# A minibinder against the SCP2 domain of UbiT

The starting design is a 72-residue minibinder with four helices and a short strand, set against the SCP2 domain of the ubiquinone biosynthesis accessory factor UbiT from Escherichia coli O6:H1. All structures and binding changes here are computed, not measured.

Target sequence: LDDGELEFLEGRWLSIHVRDIDLQWFTSVVNGKLVVSQNAQADVSFSADASDLLMIAARKQDPDTLFFQRRLVIEGDTELGLYVKNLMD

Starting design: MNLKKAILGGPYLTASMVIERLEEKGETSFDRMLRVFKEVSSVARDYLDKNGRVEVDELIEVIEKALDRLLN

Predicted starting complex, target first:
């Protein structure tokens, strides 16, 4: 992270699991640097199918709509999860 | 690359990079975007499996190289 927002993820792990291709990676900030790991204990976990994740990235759907439809699933630390979901917009 | 997208790391970062690259090339087929995403994700997965943990900047380079091979 290059701004002052490193603290929200420092020492905490976010997982994103792409269900239909069984891809799951973990992201954190360690010593002020963003890292991705193949394995960690997640504080908050997001899961979605690949097509839905791409729709969010392409701005064809918003994360809130998919969240309410149970297509984007968020588990764990709810406050952290909602913060991360807002970053996707 | 948007810092917010970088924070989300891994799969969302990969998806964002695929979309950006294909939109720059004028691609409008969602089916093609999805296939490219799956192929790039496979390359990145192999890299991460070998290395265990990597800095996001390193993963970005892996993804960019995979996109260059697939799209050029």
């Amino acid at each position: 992270l290059d701004d002052g927002e490193l603290e929200f993820l420092e020492g905490r792990w976010l997982s994103i699991h792409v269900r239909d291709i069984d891809l799951q990676w973990f992201t954190s900030v360690v010593n002020g640097k963003l890292v991705v790991s193949q394995n960690a204990q997640a504080d908050v976990s997001f899961s979605a199918d690949a097509s839905d994740l791409l729709m969010i990235a392409a701005r064809k759907q918003d994360p809130d709509t998919l969240f309410f439809q149970r297509r984007l699933v968020i588990e764990g630390d709810t406050e952290l999860g909602l913060y991360v979901k807002n970053l996707m917009d | 690359m948007n810092l917010k997208k970088a924070i989300l790391g891994g799969p969302y970062l990969t998806a964002s990079m695929v979309i950006e690259r294909l939109e720059e090339k004028g691609e409008t087929s969602f089916d093609r975007m999805l296939r490219v995403f799956k192929e790039v994700s496979s390359v990145a997965r192999d890299y991460l499996d070998k290395n265990g943990r990597v800095e996001v900047d390193e993963l970005i380079e892996v993804i960019e190289k995979a996109l260059d091979r697939l799209l050029n």

The binder's first helix lies against target Phe8, Val84 and Met88. Its second and third helices cover a hydrophobic surface running from target Ile16 and Trp25, in the sheet, to the target helix bearing Leu54 and Ala57. Binder residues 52 to 56 form backbone hydrogen bonds along target Leu34 to Gln38. Below, residues belong to the binder unless marked as the target's.

## Alanine in place of Tyr12

Tyr12, in the second helix, touches target Leu53, Ile56, Ala57 and Met88, and hydrogen-bonds to that methionine's backbone. In predicted binding, the mutant is impaired, so the starting design stays. Alanine only grazes target Ile16 and Leu53, probably leaving a hydrophobic hollow unfilled.

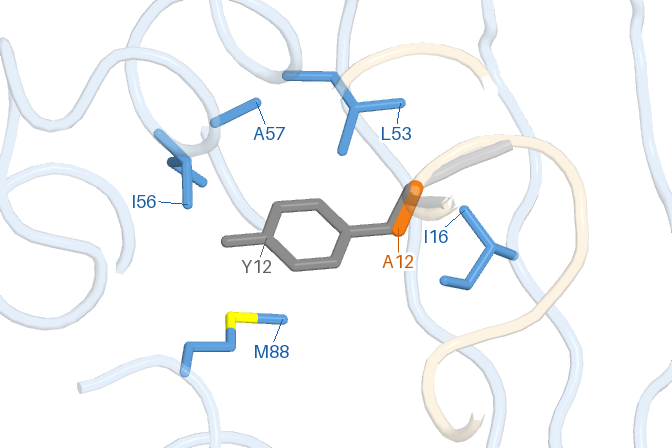
Alanine (orange) in place of Tyr12 (gray), with target Ile16, Leu53, Ile56, Ala57 and Met88 in blue. In every panel, a dashed line is a polar contact in that particular model; only those that persist from model to model count as bonds in the text.

## Methionine in place of Phe30, tyrosine in place of Phe37

Both third-helix phenylalanines touch target Leu54; Phe30 also meets target Ser51 and Met55, and Phe37 target Ala50. The model suggests that this mutant binds more strongly than the starting design, and both mutations carry forward. Met30 retains target Leu54, while Tyr37 keeps the old ring's partners. These contacts do not explain the gain.

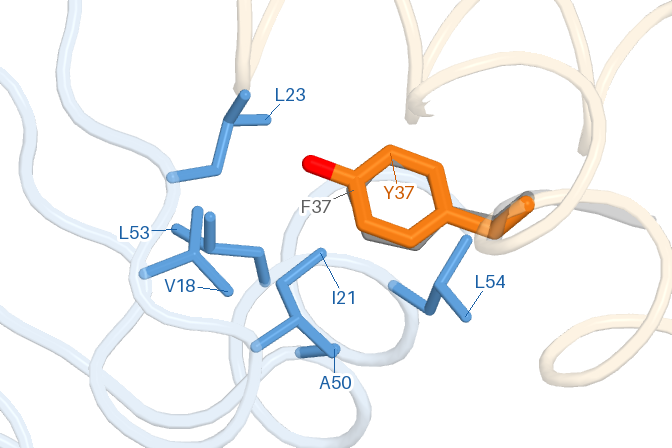
Tyrosine in place of Phe37, with target Ile21, Ala50 and Leu54.

## Isoleucine, valine, lysine and isoleucine in place of Pro11, Tyr12, Arg45 and Val54

Pro11 rests on target Ile16, Val18, Leu23 and Trp25, and Tyr12 reaches target Met88. Arg45 hydrogen-bonds to the backbone of target Ile21 and Asp22, and Val54 pairs with target Val36. With these mutations, predicted binding weakens sharply, and none is kept. Val12 touches only target Ala57, Ile11 loses target Leu23, and Lys45 lacks arginine's hydrogen bonds. Those losses plausibly outweigh Ile54's added packing against target Val36.

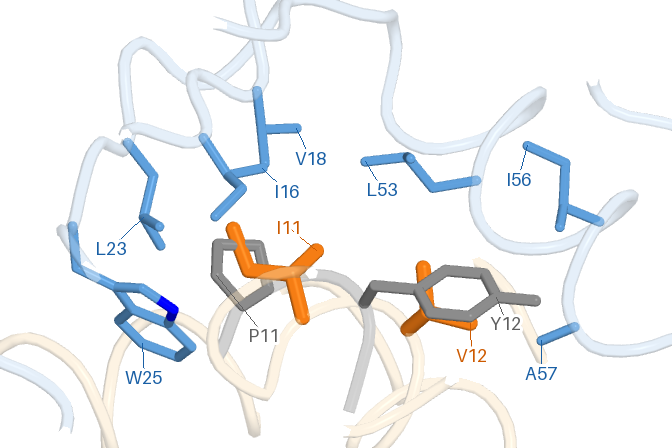
Isoleucine and valine in place of Pro11 and Tyr12, with target Ile16, Trp25 and Ala57.

## Alanine in place of Tyr12, valine in place of Ile19

Tyr12 contacts target Ile56, Ala57 and Met88; Ile19, further along the same helix, meets target Leu54, Ala57 and Ala58. Against the best design so far, the mutant ranks about equally for computed binding and is not adopted. Ala12 again gives up the ring's contacts, while Val19 retains isoleucine's. Valine may offset alanine's cost, although the third helix also differs from the earlier alanine mutant.

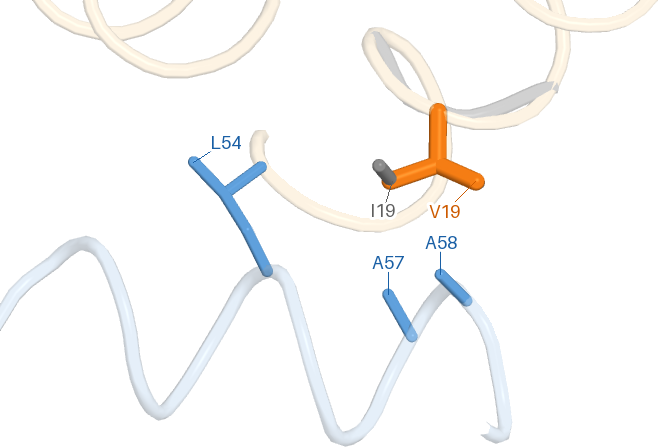
Valine in place of Ile19, with target Leu54, Ala57 and Ala58.

## Valine in place of Ile19 alone

Ile19 is shortened against the same target helix, this time with Tyr12 intact. The mutant is a keeper, predicted to bind slightly better. Val19 touches target Ala57 and Ala58, while Met33 gains target Leu54 and Tyr37 gains target Ile21. The smaller side chain may let its neighbors settle closer.

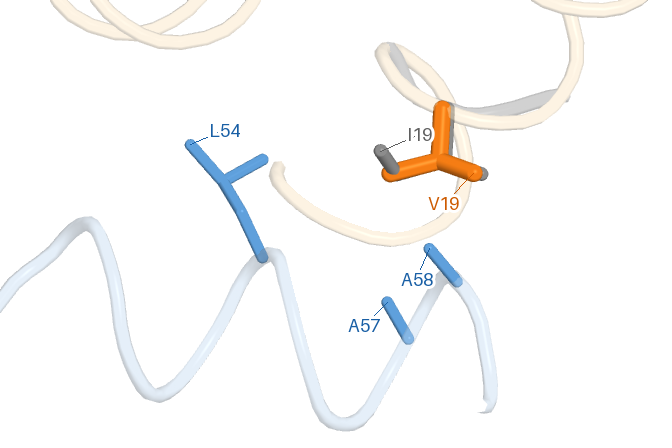
Valine in place of Ile19 as a single mutation, with target Leu54, Ala57 and Ala58.

## Methionine in place of Gly10

Gly10, at the start of the second helix, lightly brushes target Trp25 and Thr27. Modelled binding is impaired, and glycine stays. Methionine adds contact with target Trp25 and Val36, but Ile7 loses target Leu6. Bulk here may displace the first helix.

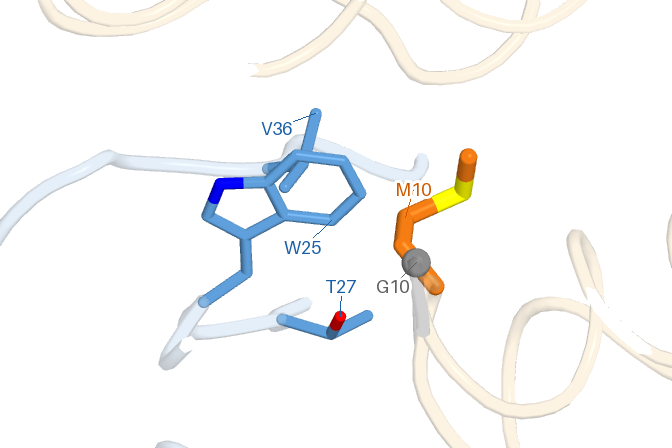
Methionine in place of Gly10, with target Trp25, Thr27 and Val36.

## Isoleucine, glutamine, phenylalanine and tryptophan in place of Ala6, Gly9, Ser16 and Val19

Ala6 and the loop residue Gly9 skim target Thr27, Ser16 skims target Ala57, and Val19 contacts target Ala57 and Ala58. The mutant is expected to bind less strongly than the best design so far and is set aside. Gln9 reaches target Ile16, Val84 and Met88, both new rings meet target Ala57, and Ile6 finds no lasting partner. Ile7 loses target Leu6 and Phe8, suggesting that the added bulk shifts the first helix.

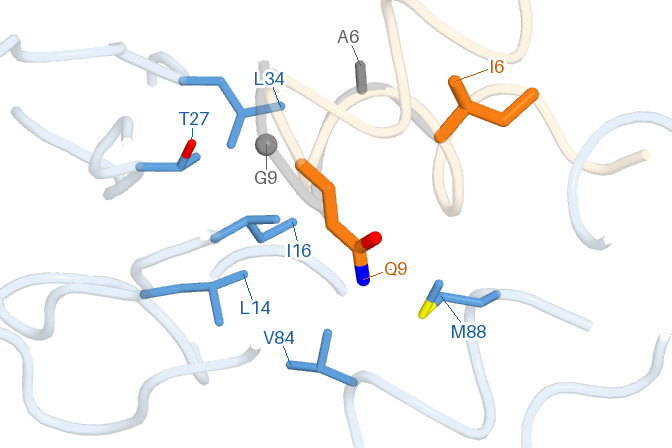
Glutamine and isoleucine in place of Gly9 and Ala6, with target Ile16, Thr27, Val84 and Met88.

## Isoleucine, lysine, valine and phenylalanine in place of Met33, Gly52, Arg53 and Val56

Met33 touches target Leu54. Along the paired strand, Gly52 hydrogen-bonds to target Ser37 and Gln38, Arg53 covers target Trp13, Val35 and Ser37, and Val56 meets target Leu34 and Val35. With these mutations, computed binding weakens, and all are discarded. Ile33 keeps its partner, but Lys52 loses the bond to target Ser37, Val53 loses target Trp13, and Phe56 loses target Val35. A poorer strand fit may be responsible, though Ile7 also loses its contacts.

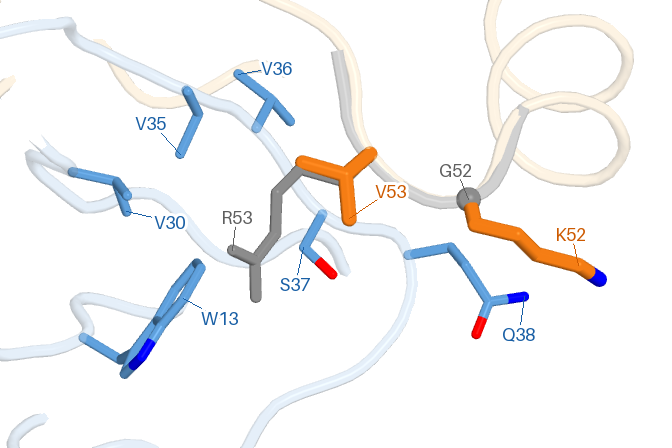
Valine and lysine in place of Arg53 and Gly52, with target Trp13, Val35, Ser37 and Gln38.

## Tryptophan in place of Lys4 and Gly10, phenylalanine in place of Ile7 and Tyr37

Lys4 touches target Leu87, and Ile7 target Leu6, Phe8 and Leu34. Gly10 lies near target Trp25, and Tyr37 against target Ile21, Ala50 and Leu54. Against the best design so far, the mutant ranks far lower for predicted binding and is rejected. Trp4 spreads over the target's N-terminal segment, Trp10 meets target Trp25 and Val36, and Phe37 keeps its partners. However, Phe7 retains only target Leu34, and Leu8 leaves target Val84 and Met88. The large rings probably crowd the first helix out of position.

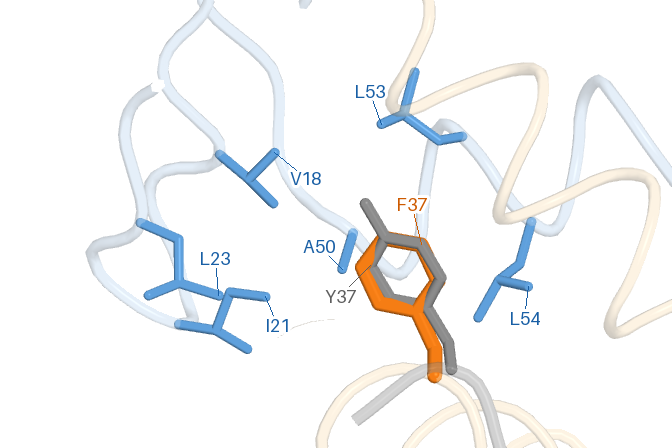
Phenylalanine in place of Tyr37, with target Ile21, Ala50 and Leu54.

## Tyrosine, alanine, methionine and isoleucine in place of Lys5, Ile7, Tyr12 and Val54

Lys5 sits near the like-charged target Arg59, and Ile7 touches target Leu6, Phe8 and Leu34. Tyr12 hydrogen-bonds to target Met88, and Val54 pairs with target Val36. This mutant is kept, with slightly better predicted binding. Tyr5 removes a likely repulsion, Ala7 still reaches target Phe8 and Leu34, and Ile54 adds packing against target Val36. Met12 contacts target Leu53, Ile56 and Ala57, suggesting that hydrophobic reach can serve without tyrosine's hydrogen bond. No single mutation can be credited.

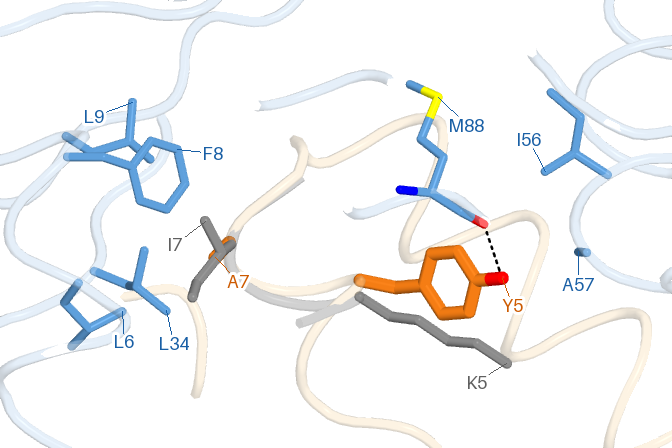
Alanine and tyrosine in place of Ile7 and Lys5, with target Phe8, Leu34, Ile56 and Met88.

## Tyrosine in place of Gly9 and Glu23, isoleucine in place of Met30 and Arg53

Gly9 grazes target Leu14, Ile16 and Thr27, and Glu23 target Ala58. Met30 touches target Ser51 and Leu54, and Arg53 target Trp13, Val35 and Ser37. Predicted binding is severely impaired, so nothing carries forward. Tyr23 remains peripheral, Ile30 retains only target Leu54, and Ile53 keeps arginine's partners. Tyr9 reaches in to target Phe46, Val84 and Met88, while Ala7 loses target Phe8 and Leu34. The ring may lever the first helix aside.

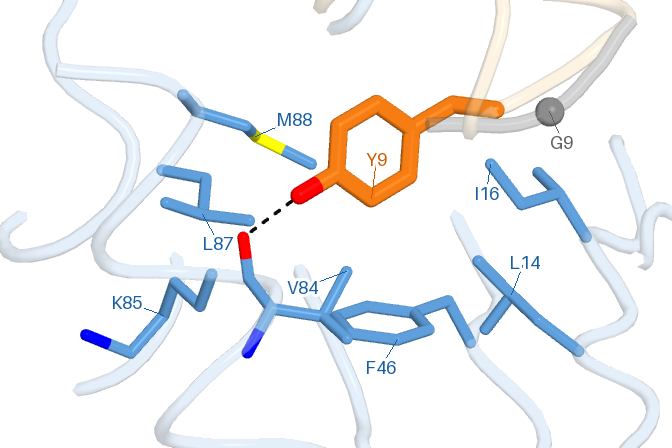
Tyrosine in place of Gly9, with target Leu14, Ile16, Phe46, Val84 and Met88.

## Phenylalanine, asparagine, methionine and valine in place of Gly9, Val19, Leu34 and Tyr37

Gly9 skims the target's sheet, while the other three residues gather around target Leu54. The mutant is predicted to bind far less strongly than the best design so far and is dropped. Phe9 reaches target Phe46, and Ala7 again loses its partners. Met34 preserves leucine's contacts, but Asn19 loses target Leu54 and Val37 loses target Ala50. Crowding at the loop and thinner hydrophobic cover may both contribute.

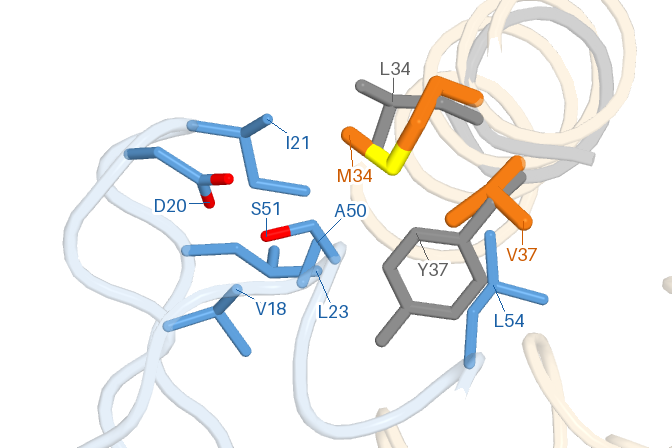
Methionine and valine in place of Leu34 and Tyr37, with target Ala50, Ser51 and Leu54.

## Alanine, glutamine, aspartate and tyrosine in place of Leu8, Pro11, Thr28 and Met33

Leu8 touches target Val84, Leu87 and Met88, and Pro11 rests on the target's sheet. Thr28, in a loop, brushes target Lys60, and Met33 meets target Leu54. With these mutations, modelled binding improves slightly, and all carry forward. Gln11 keeps proline's partners and hydrogen-bonds to the backbone of target Ile16 and Leu23, while Tyr33 adds target Ala58. Ala8 retains only target Met88, and Asp28 stays marginal. The new bonds and wider cover plausibly help, but neither is tested alone.

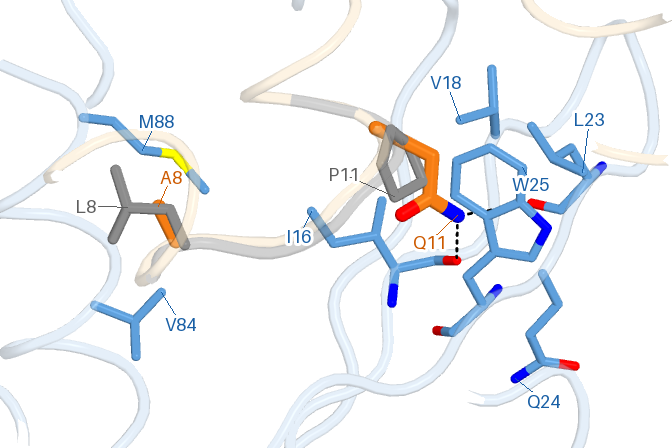
Glutamine and alanine in place of Pro11 and Leu8, with target Ile16, Leu23, Trp25 and Met88.

## Tyrosine in place of Gly52

Gly52, just before the strand, bonds through its backbone to target Ser37 and Gln38. The mutant ranks about level with the best design so far for computed binding, so glycine stays. Tyrosine preserves those bonds and adds one to target Asn39, but Val56 loses target Val35 and Leu59 loses target Val36. The gains and losses may cancel.

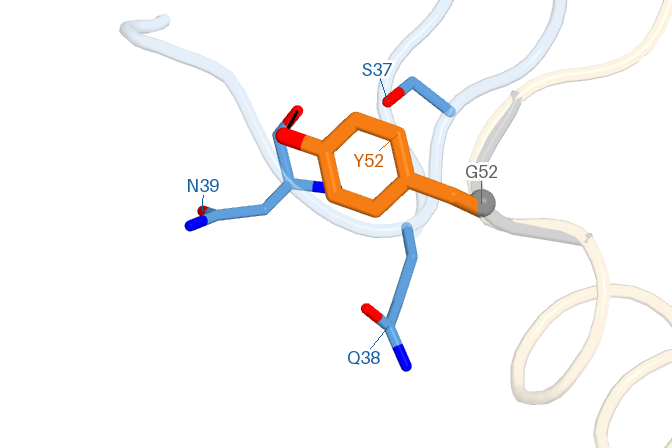
Tyrosine in place of Gly52, with target Ser37, Gln38 and Asn39.

## The resulting design and what the target favors

The best design overall carries Tyr5, Ala7, Ala8, Gln11, Met12, Val19, Asp28, Met30, Tyr33, Tyr37 and Ile54. It is predicted to bind far better than the starting design, with a confidently modelled interface.

Final design: MNLKYAAAGGQMLTASMVVERLEEKGEDSMDRYLRVYKEVSSVARDYLDKNGRIEVDELIEVIEKALDRLLN

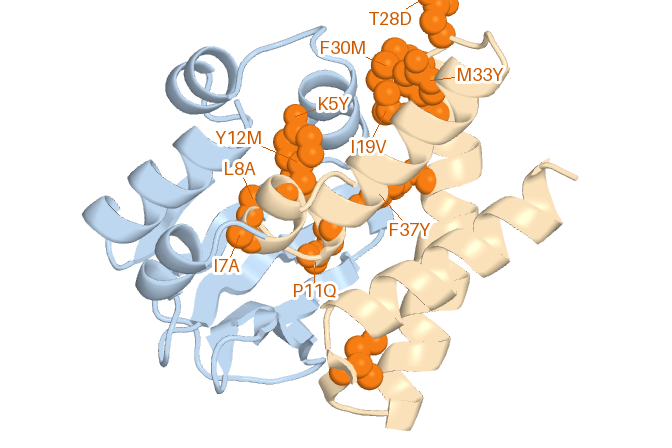
The final complex, with the target pale blue, the binder pale orange and the side chains that differ from the start as orange spheres.

The predictions favor hydrophobic cover over the target helix around Leu54 and Ala57: methionine or tyrosine at binder position 12, compact valine at 19, and Met30, Tyr33, Leu34 and Tyr37 alongside. Against the target's sheet, they favor a design whose Gln11 and Arg45 combine packing with hydrogen bonds to the target backbone. They also favor intact strand pairing from positions 52 to 56, with branched aliphatic side chains at 54 and 56. Many of these preferences rest on grouped mutations.

The predictions argue against short side chains at position 12 and against bulk in place of Gly9 or Gly10, although position 9 is never changed alone. Larger residues at those glycines add local contacts, but every such mutant sheds some of the first helix's existing ones and is predicted to bind worse.